Side-chain swaps in a minibinder against the ribonuclease P protein component

A phenylalanine on a target helix stands out at this site, an aromatic ring amid many lysines and arginines. The target is the ribonuclease P protein component from Candidatus Berkelbacteria, possibly a single domain of it, and the binder is a helical protein of 87 residues. All structures, and the effect of each swap on the interaction, are computed rather than measured.

Target sequence: MLAKNNRLRDKKTISYIFKNGKRTNGSFFSLIYLPANENNFKAVFLIAKKVSKKATRRNRIRRLLSEAVRLIQKEKNLPKINLVVRVLFDPKEVKLDNIKKDFEKCFEKLS

Starting binder sequence: DELAELIEELGELLEEALERAEEIDDDELLEEYYDAIADGFDAKVIYENFIRNPSAFSDDEDDDEIREYIRSELNEAINALREVLSQ

Predicted complex (target, then binder):
Amino acid sequence: MLAKNNRLRDKKTISYIFKNGKRTNGSFFSLIYLPANENNFKAVFLIAKKVSKKATRRNRIRRLLSEAVRLIQKEKNLPKINLVVRVLFDPKEVKLDNIKKDFEKCFEKLS
Amino acid sequence: DELAELIEELGELLEEALERAEEIDDDELLEEYYDAIADGFDAKVIYENFIRNPSAFSDDEDDDEIREYIRSELNEAINALREVLSQ
Repeated sequence: MLAKNNRLRDKKTISYIFKNGKRTNGSFFSLIYLPANENNFKAVFLIAKKVSKKATRRNRIRRLLSEAVRLIQKEKNLPKINLVVRVLFDPKEVKLDNIKKDFEKCFEKLS
Repeated sequence: DELAELIEELGELLEEALERAEEIDDDELLEEYYDAIADGFDAKVIYENFIRNPSAFSDDEDDDEIREYIRSELNEAINALREVLSQ
């Protein structure tokens, strides 16, 4: 799980991102984002049932994404954005390091 | 034209879905709403890119084929939104 101050929970902010956010793609997810007013990184991970009918699998994917972001945070500052991560399909046997590199590549495109 | 009617309906459904999502406490239902909403805005972007720059779509393809593709994307998004709103 992301740290509490890095979790995007405010529904009005999430709705605003859907309406106005910039879009880019990773290997199995899409990113929709806007600059954060609070000068910090916040994210929400969305994994709908079309990705997997198994709640345990969706929760595992959510944890892998969260851990990948945490690993980046240990090495460098996260971008100051409000981020929606939408998982598009089940990545199956994807490894944590590959997710981390995928996020890093996406984050480089933001600047 | 037909695409303009579909984009107007899509806009109305998106507004309704966003309003209802504000009141949803069930995280799983909220994720289904957001998934349909995301599809809706993606379809809207496809339509808007076509209107803004039709030449980007029509290099080697017939206008009828491009319009059919956009109509399909709009209808799929509309159907997804109607499904979550029926819950």

That phenylalanine is target F18, and the binder's second helix rests Y34, I37, A38 and F41 against it. Acidic residues on the same helix pair with target R23, K49, K50, R58, R62 and R86, while the end of the first helix and the following loop meet target K11. Each mutant is compared with the parent, the best design up to that point. All swaps are in the binder.

(1) Y34F weakens the modelled interaction. In the second helix, tyrosine packs against target I14, F18 and L46, whereas phenylalanine keeps I14 and F18 but loses L46. The hydroxyl may supply the reach needed to span this hydrophobic patch.

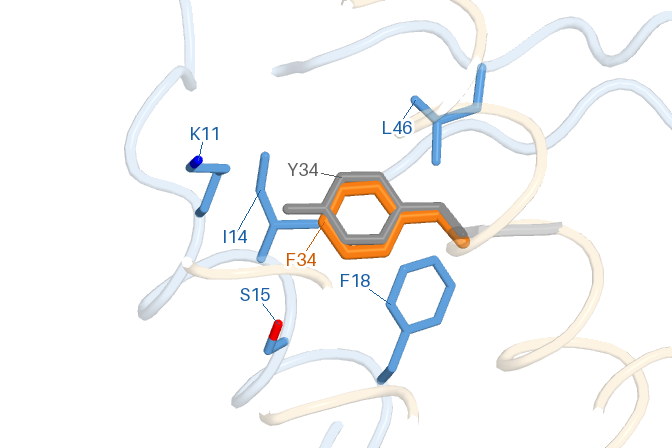
Y34F beside target K11, I14, S15, F18 and L46, with the old side chain in gray, the new one in orange and target residues in blue. The close-ups each come from a single predicted structure, whose polar contacts are dashed; the description keeps to bonds found in a majority of the models.

(2) With L18Y and E32Q together, the modelled interaction is far weaker. Binder L18, in the first helix, lies against target S15, and E32, in the second, packs against target K49 and hydrogen-bonds to its backbone. The mutant cannot be placed reliably, so its contacts are unknown. Added bulk or lost charge could be responsible.

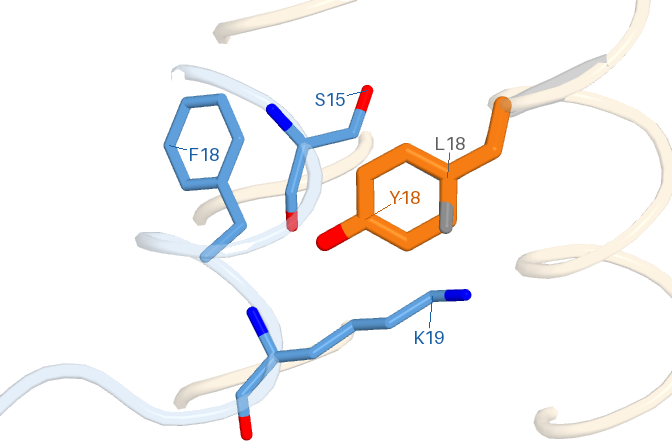
L18Y near target S15, F18 and K19, with the mutant laid onto the parent's pose.

(3) L18F with I24N makes the modelled interaction much weaker and leaves the binder's position uncertain. A ring replaces the leucine facing target S15, and a polar amide replaces a loop isoleucine whose backbone bonds to target K11. The ring may fit poorly or the loop may lose hydrophobic support, but the effects cannot be separated.

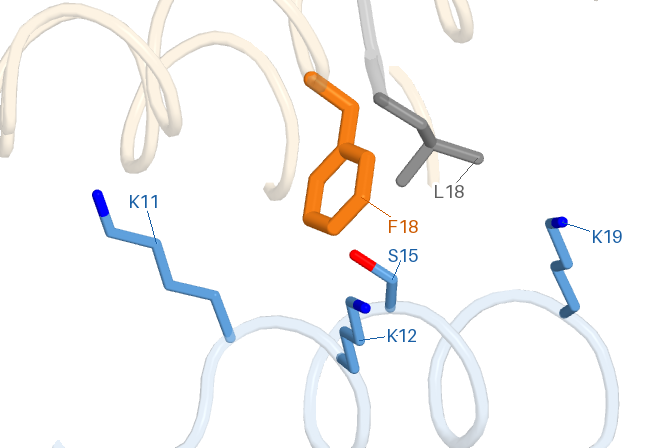
L18F near target K11, K12, S15 and K19, with the mutant laid onto the parent's pose.

(4) Combining L30Y and D35W greatly weakens the modelled interaction. In the parent's second helix, L30 packs against target K11, while D35 lies against target A48 and forms salt bridges with K50 and R86. No dependable binding mode emerges for the mutant. Either large ring might crowd the interface.

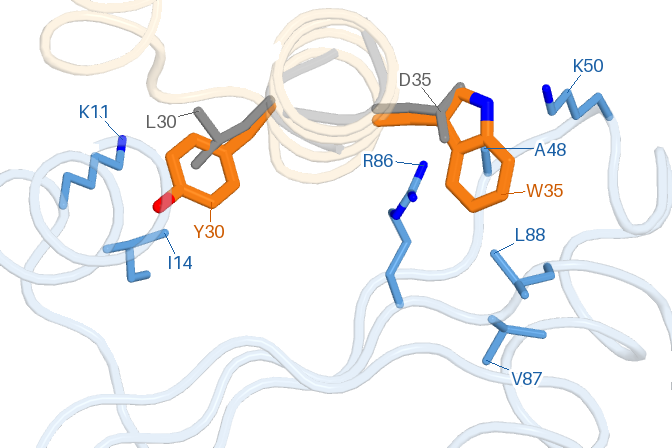
D35W and L30Y among target K11, I14, A48, K50, R86, V87 and L88.

(5) For I37F, the modelled interaction becomes far weaker. The isoleucine packs against target F18 from the second helix, and with phenylalanine there the complex has no well-defined arrangement. A compact aliphatic group probably fits beside the target's ring better than another rigid ring does.

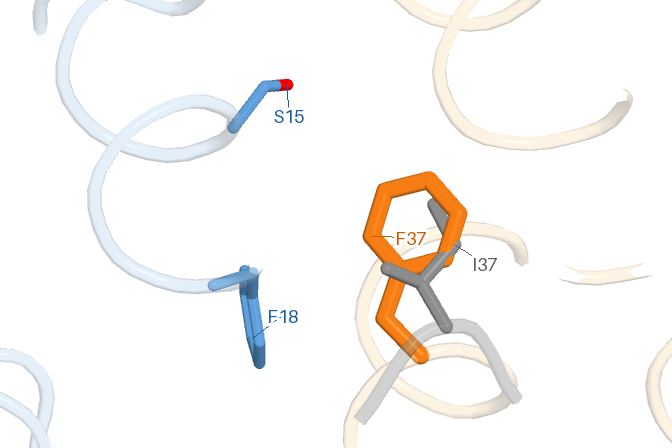
I37F beside target S15 and F18.

(6) L18E gives a weaker modelled interaction. Leucine rests on target S15, but glutamate only grazes it. Nonpolar packing appears more useful here than another negative charge, even against so basic a target.

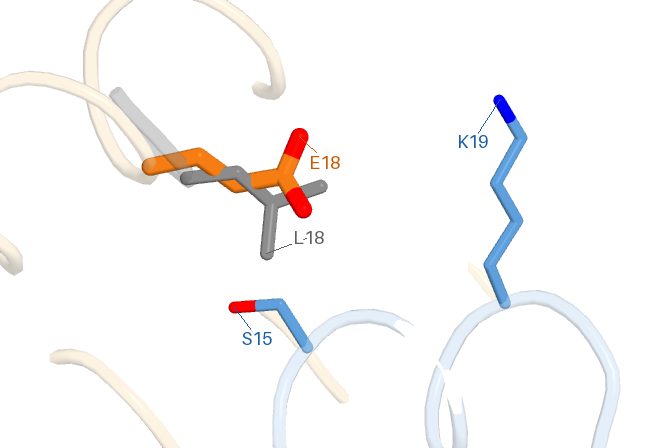
L18E beside target S15 and K19.

(7) I24V leaves the modelled interaction about the same, and the parent is kept. Both residues hydrogen-bond to target K11 through the loop backbone, which plausibly explains why losing a side-chain carbon matters little.

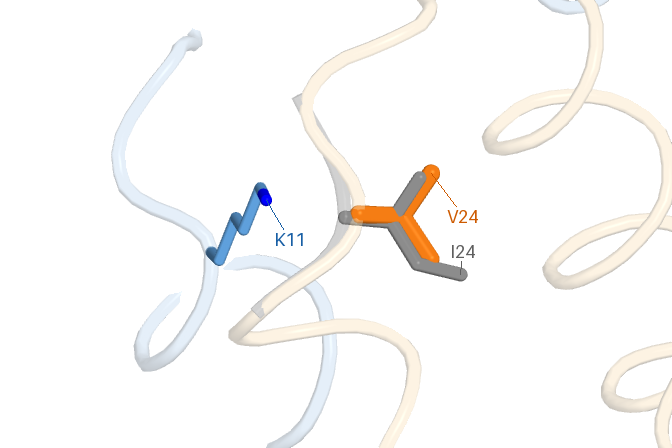
I24V beside target K11.

(8) Under A21Y, the modelled interaction weakens sharply. This alanine, late in the first helix, offers a backbone hydrogen bond to target K11, and the tyrosine mutant has no trustworthy placement. A large side chain may keep the backbone from approaching the lysine.

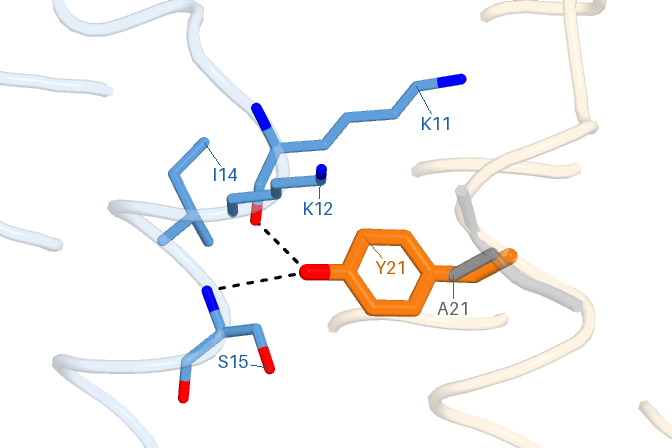
A21Y among target K11, K12, I14 and S15.

(9) E22M strengthens the modelled interaction. Near the end of the first helix, glutamate contributes only a backbone hydrogen bond to target K11. Methionine retains it and also packs against target K11 and K12. Lysines have long hydrocarbon stems, and a flexible nonpolar side chain probably gains by lying along them. This mutant becomes the parent.

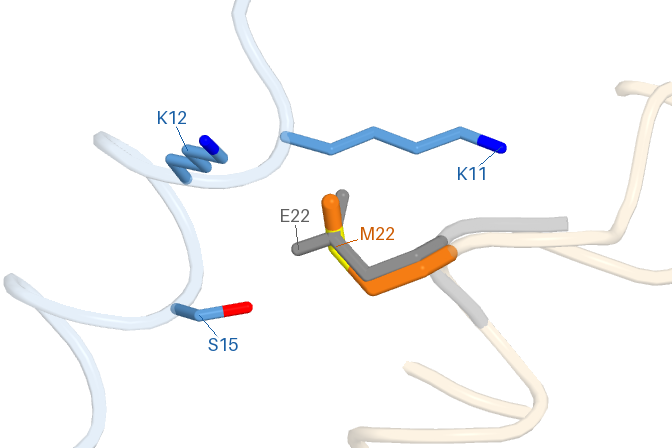
E22M beside target K11, K12 and S15.

(10) The modelled interaction gets stronger with D35V. Aspartate forms salt bridges with target K50 and R86, a backbone-mediated hydrogen bond with R86, and packing contacts with A48 and K50. Valine keeps only the A48 contact. Nearby, binder E32 trades its packing on A48 and its bond to the K49 backbone for a salt bridge with K49, and binder E28 stops packing on K49. These contacts do not readily explain the gain, though a small nonpolar group may be less costly to bury than a carboxylate. D35V is carried forward.

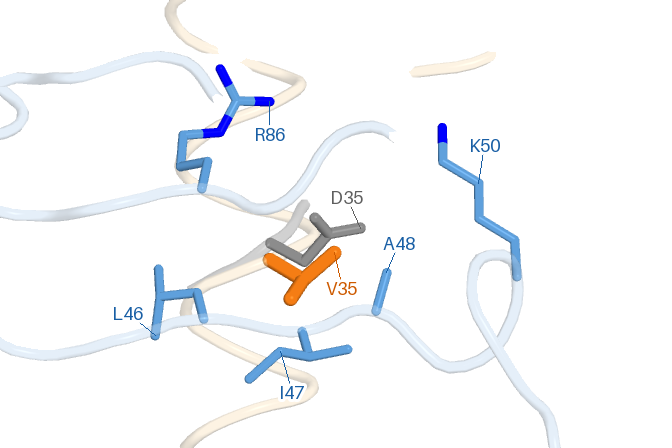
D35V among target L46, I47, A48, K50 and R86.

(11) E23Q has no appreciable effect on the modelled interaction and is not kept. At the end of the first helix, glutamate and glutamine both merely brush target K11, so the charge seems to contribute little.

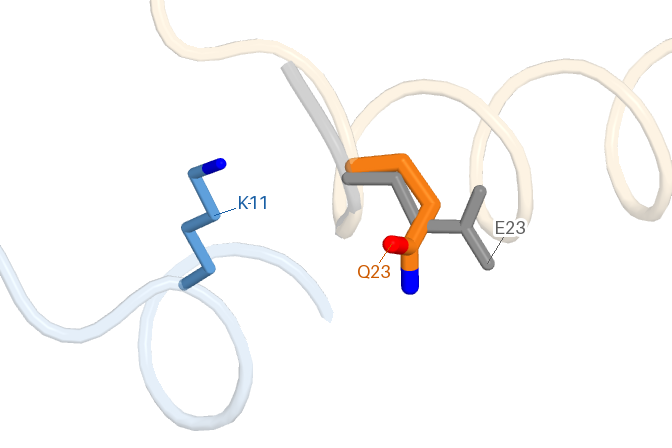
E23Q near target K11.

(12) Together, I7Y and A38F yield a stronger modelled interaction. Binder position 7, in the first helix, has no persistent target contact before or after. At position 38, alanine touches target F18 and R86, and phenylalanine extends this to the strand residues S30, L31, I32 and V84. Elsewhere, binder E15 gains a salt bridge with target K19, E28 packs on K49 again and V35 reaches R86, while the salt bridges from binder E32 to K49 and D42 to R86 disappear. Filling space over the strands is a plausible explanation, but neither swap is tested alone, so the gain belongs to the pair. Both enter the parent.

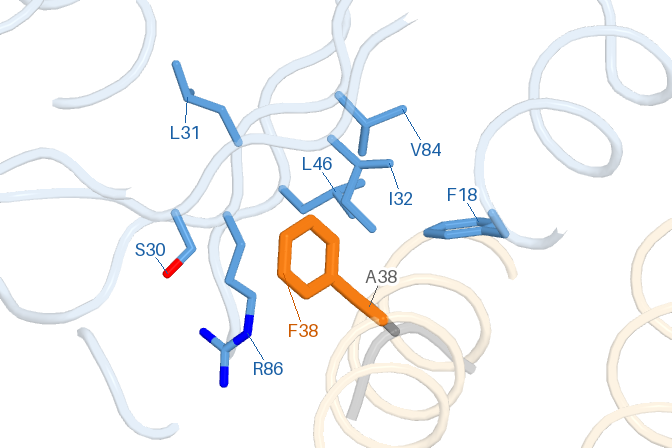
A38F among target F18, S30, L31, I32, L46, V84 and R86.

(13) After N75R, the modelled interaction is essentially unchanged, and the parent stands. Neither side chain at this third-helix position makes lasting contact with the target, so the added charge probably has little to act on.

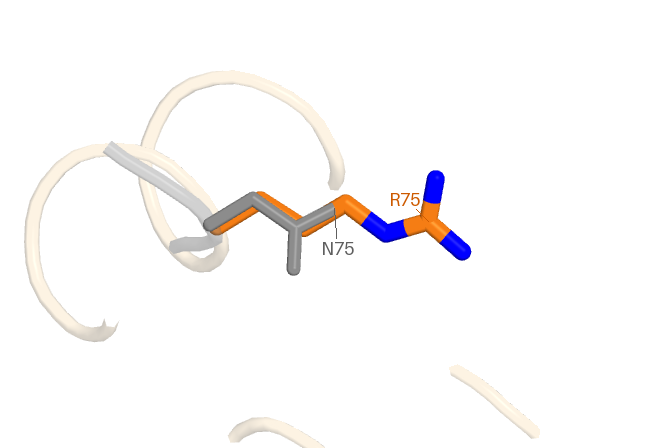
N75R, with no target residue close enough to be drawn.

(14) E31Q holds the modelled interaction roughly level and is not adopted. From the second helix, glutamate packs on target L46 and I47, bonds to the I47 backbone and forms a salt bridge with R62. Glutamine keeps the L46 packing and the I47 bond, adds a bond to the target F45 backbone, and hydrogen-bonds to R62. Binder E28 meanwhile loses its packing and salt bridge with K49. The new hydrogen bonding may offset the lost charge pairs.

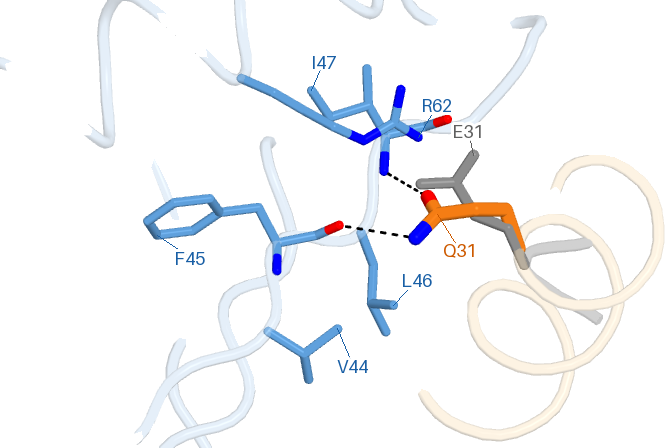
E31Q among target V44, F45, L46, I47 and R62.

(15) Pairing D27E with V45H barely alters the modelled interaction, so neither is retained. At the start of the second helix, the longer glutamate forms a salt bridge with target R9, whereas aspartate has no regular partner. Further along, histidine packs on target R23 as valine does. The new bridge may be too exposed to water to add much, or the swaps may cancel.

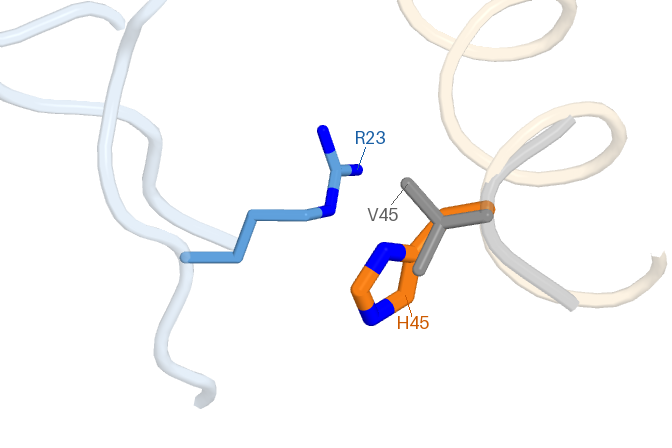
V45H beside target R23.

(16) M22F with L30Y leaves the modelled interaction far weaker. Phenylalanine preserves the backbone bond to target K11 and the packing on K11 and K12, and tyrosine, like leucine, packs on K11. The contacts therefore do not explain the loss. L30Y also appears in the much weaker mutant 4, which casts suspicion on it, but it is never tested alone.

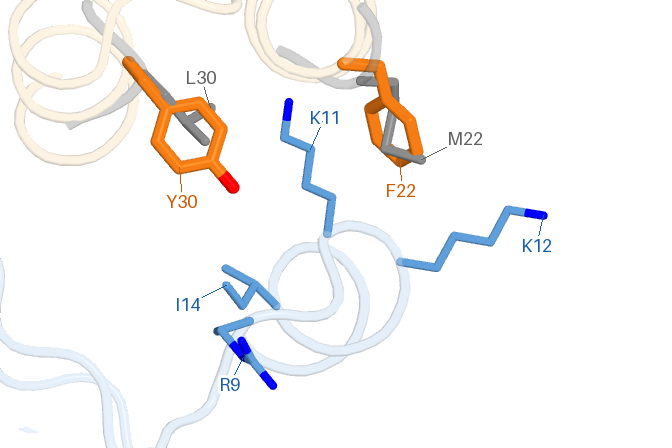
M22F and L30Y near target R9, K11, K12 and I14.

The best design is mutant 12, carrying I7Y, E22M, D35V and A38F. Its interface is predicted with confidence, and its modelled interaction is far stronger than that of the starting binder.

Final binder sequence: DELAELYEELGELLEEALERAMEIDDDELLEEYYVAIFDGFDAKVIYENFIRNPSAFSDDEDDDEIREYIRSELNEAINALREVLSQ

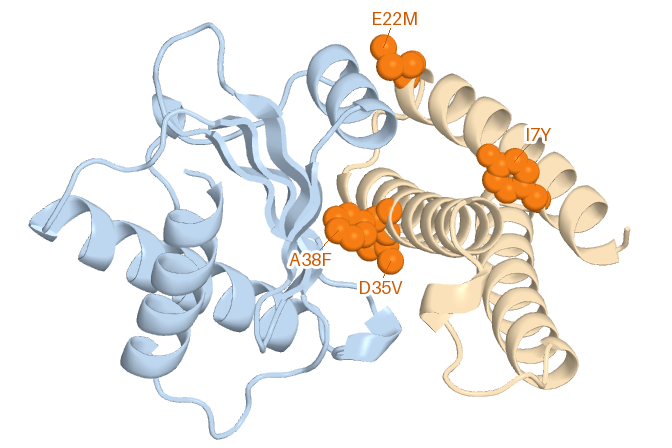
The final complex, with the target in pale blue, the binder in pale orange and the side chains that differ from the start as orange spheres.

The predictions favor a hydrophobic center around target F18, built from binder Y34, I37, F38 and F41. Tyrosine is preferred to phenylalanine at binder position 34, and isoleucine to phenylalanine at 37. The ring at 38 reaches the target's strands, although its benefit is seen only alongside I7Y. Beside this center, valine is preferred to aspartate at 35, facing target A48.

Around target K11, the predictions favor keeping the backbone hydrogen bonds from binder positions 21, 22 and 24, with a small alanine at 21, a flexible methionine at 22, and isoleucine or valine at 24. Leucines at 18 and 30 are best retained. Tyrosine at 21 and glutamate at 18 are to be avoided, and rings at 18, 22, 30 or 35 warrant caution, having appeared only in much weaker double mutants.

Binder E15, E28, E31, D39 and D42 provide an acidic rim for the target's lysines and arginines, with glutamine serving about as well at 31. Despite the target's positive charge, the predicted gains come with well-fitted nonpolar side chains, and an extra salt bridge need not bring one.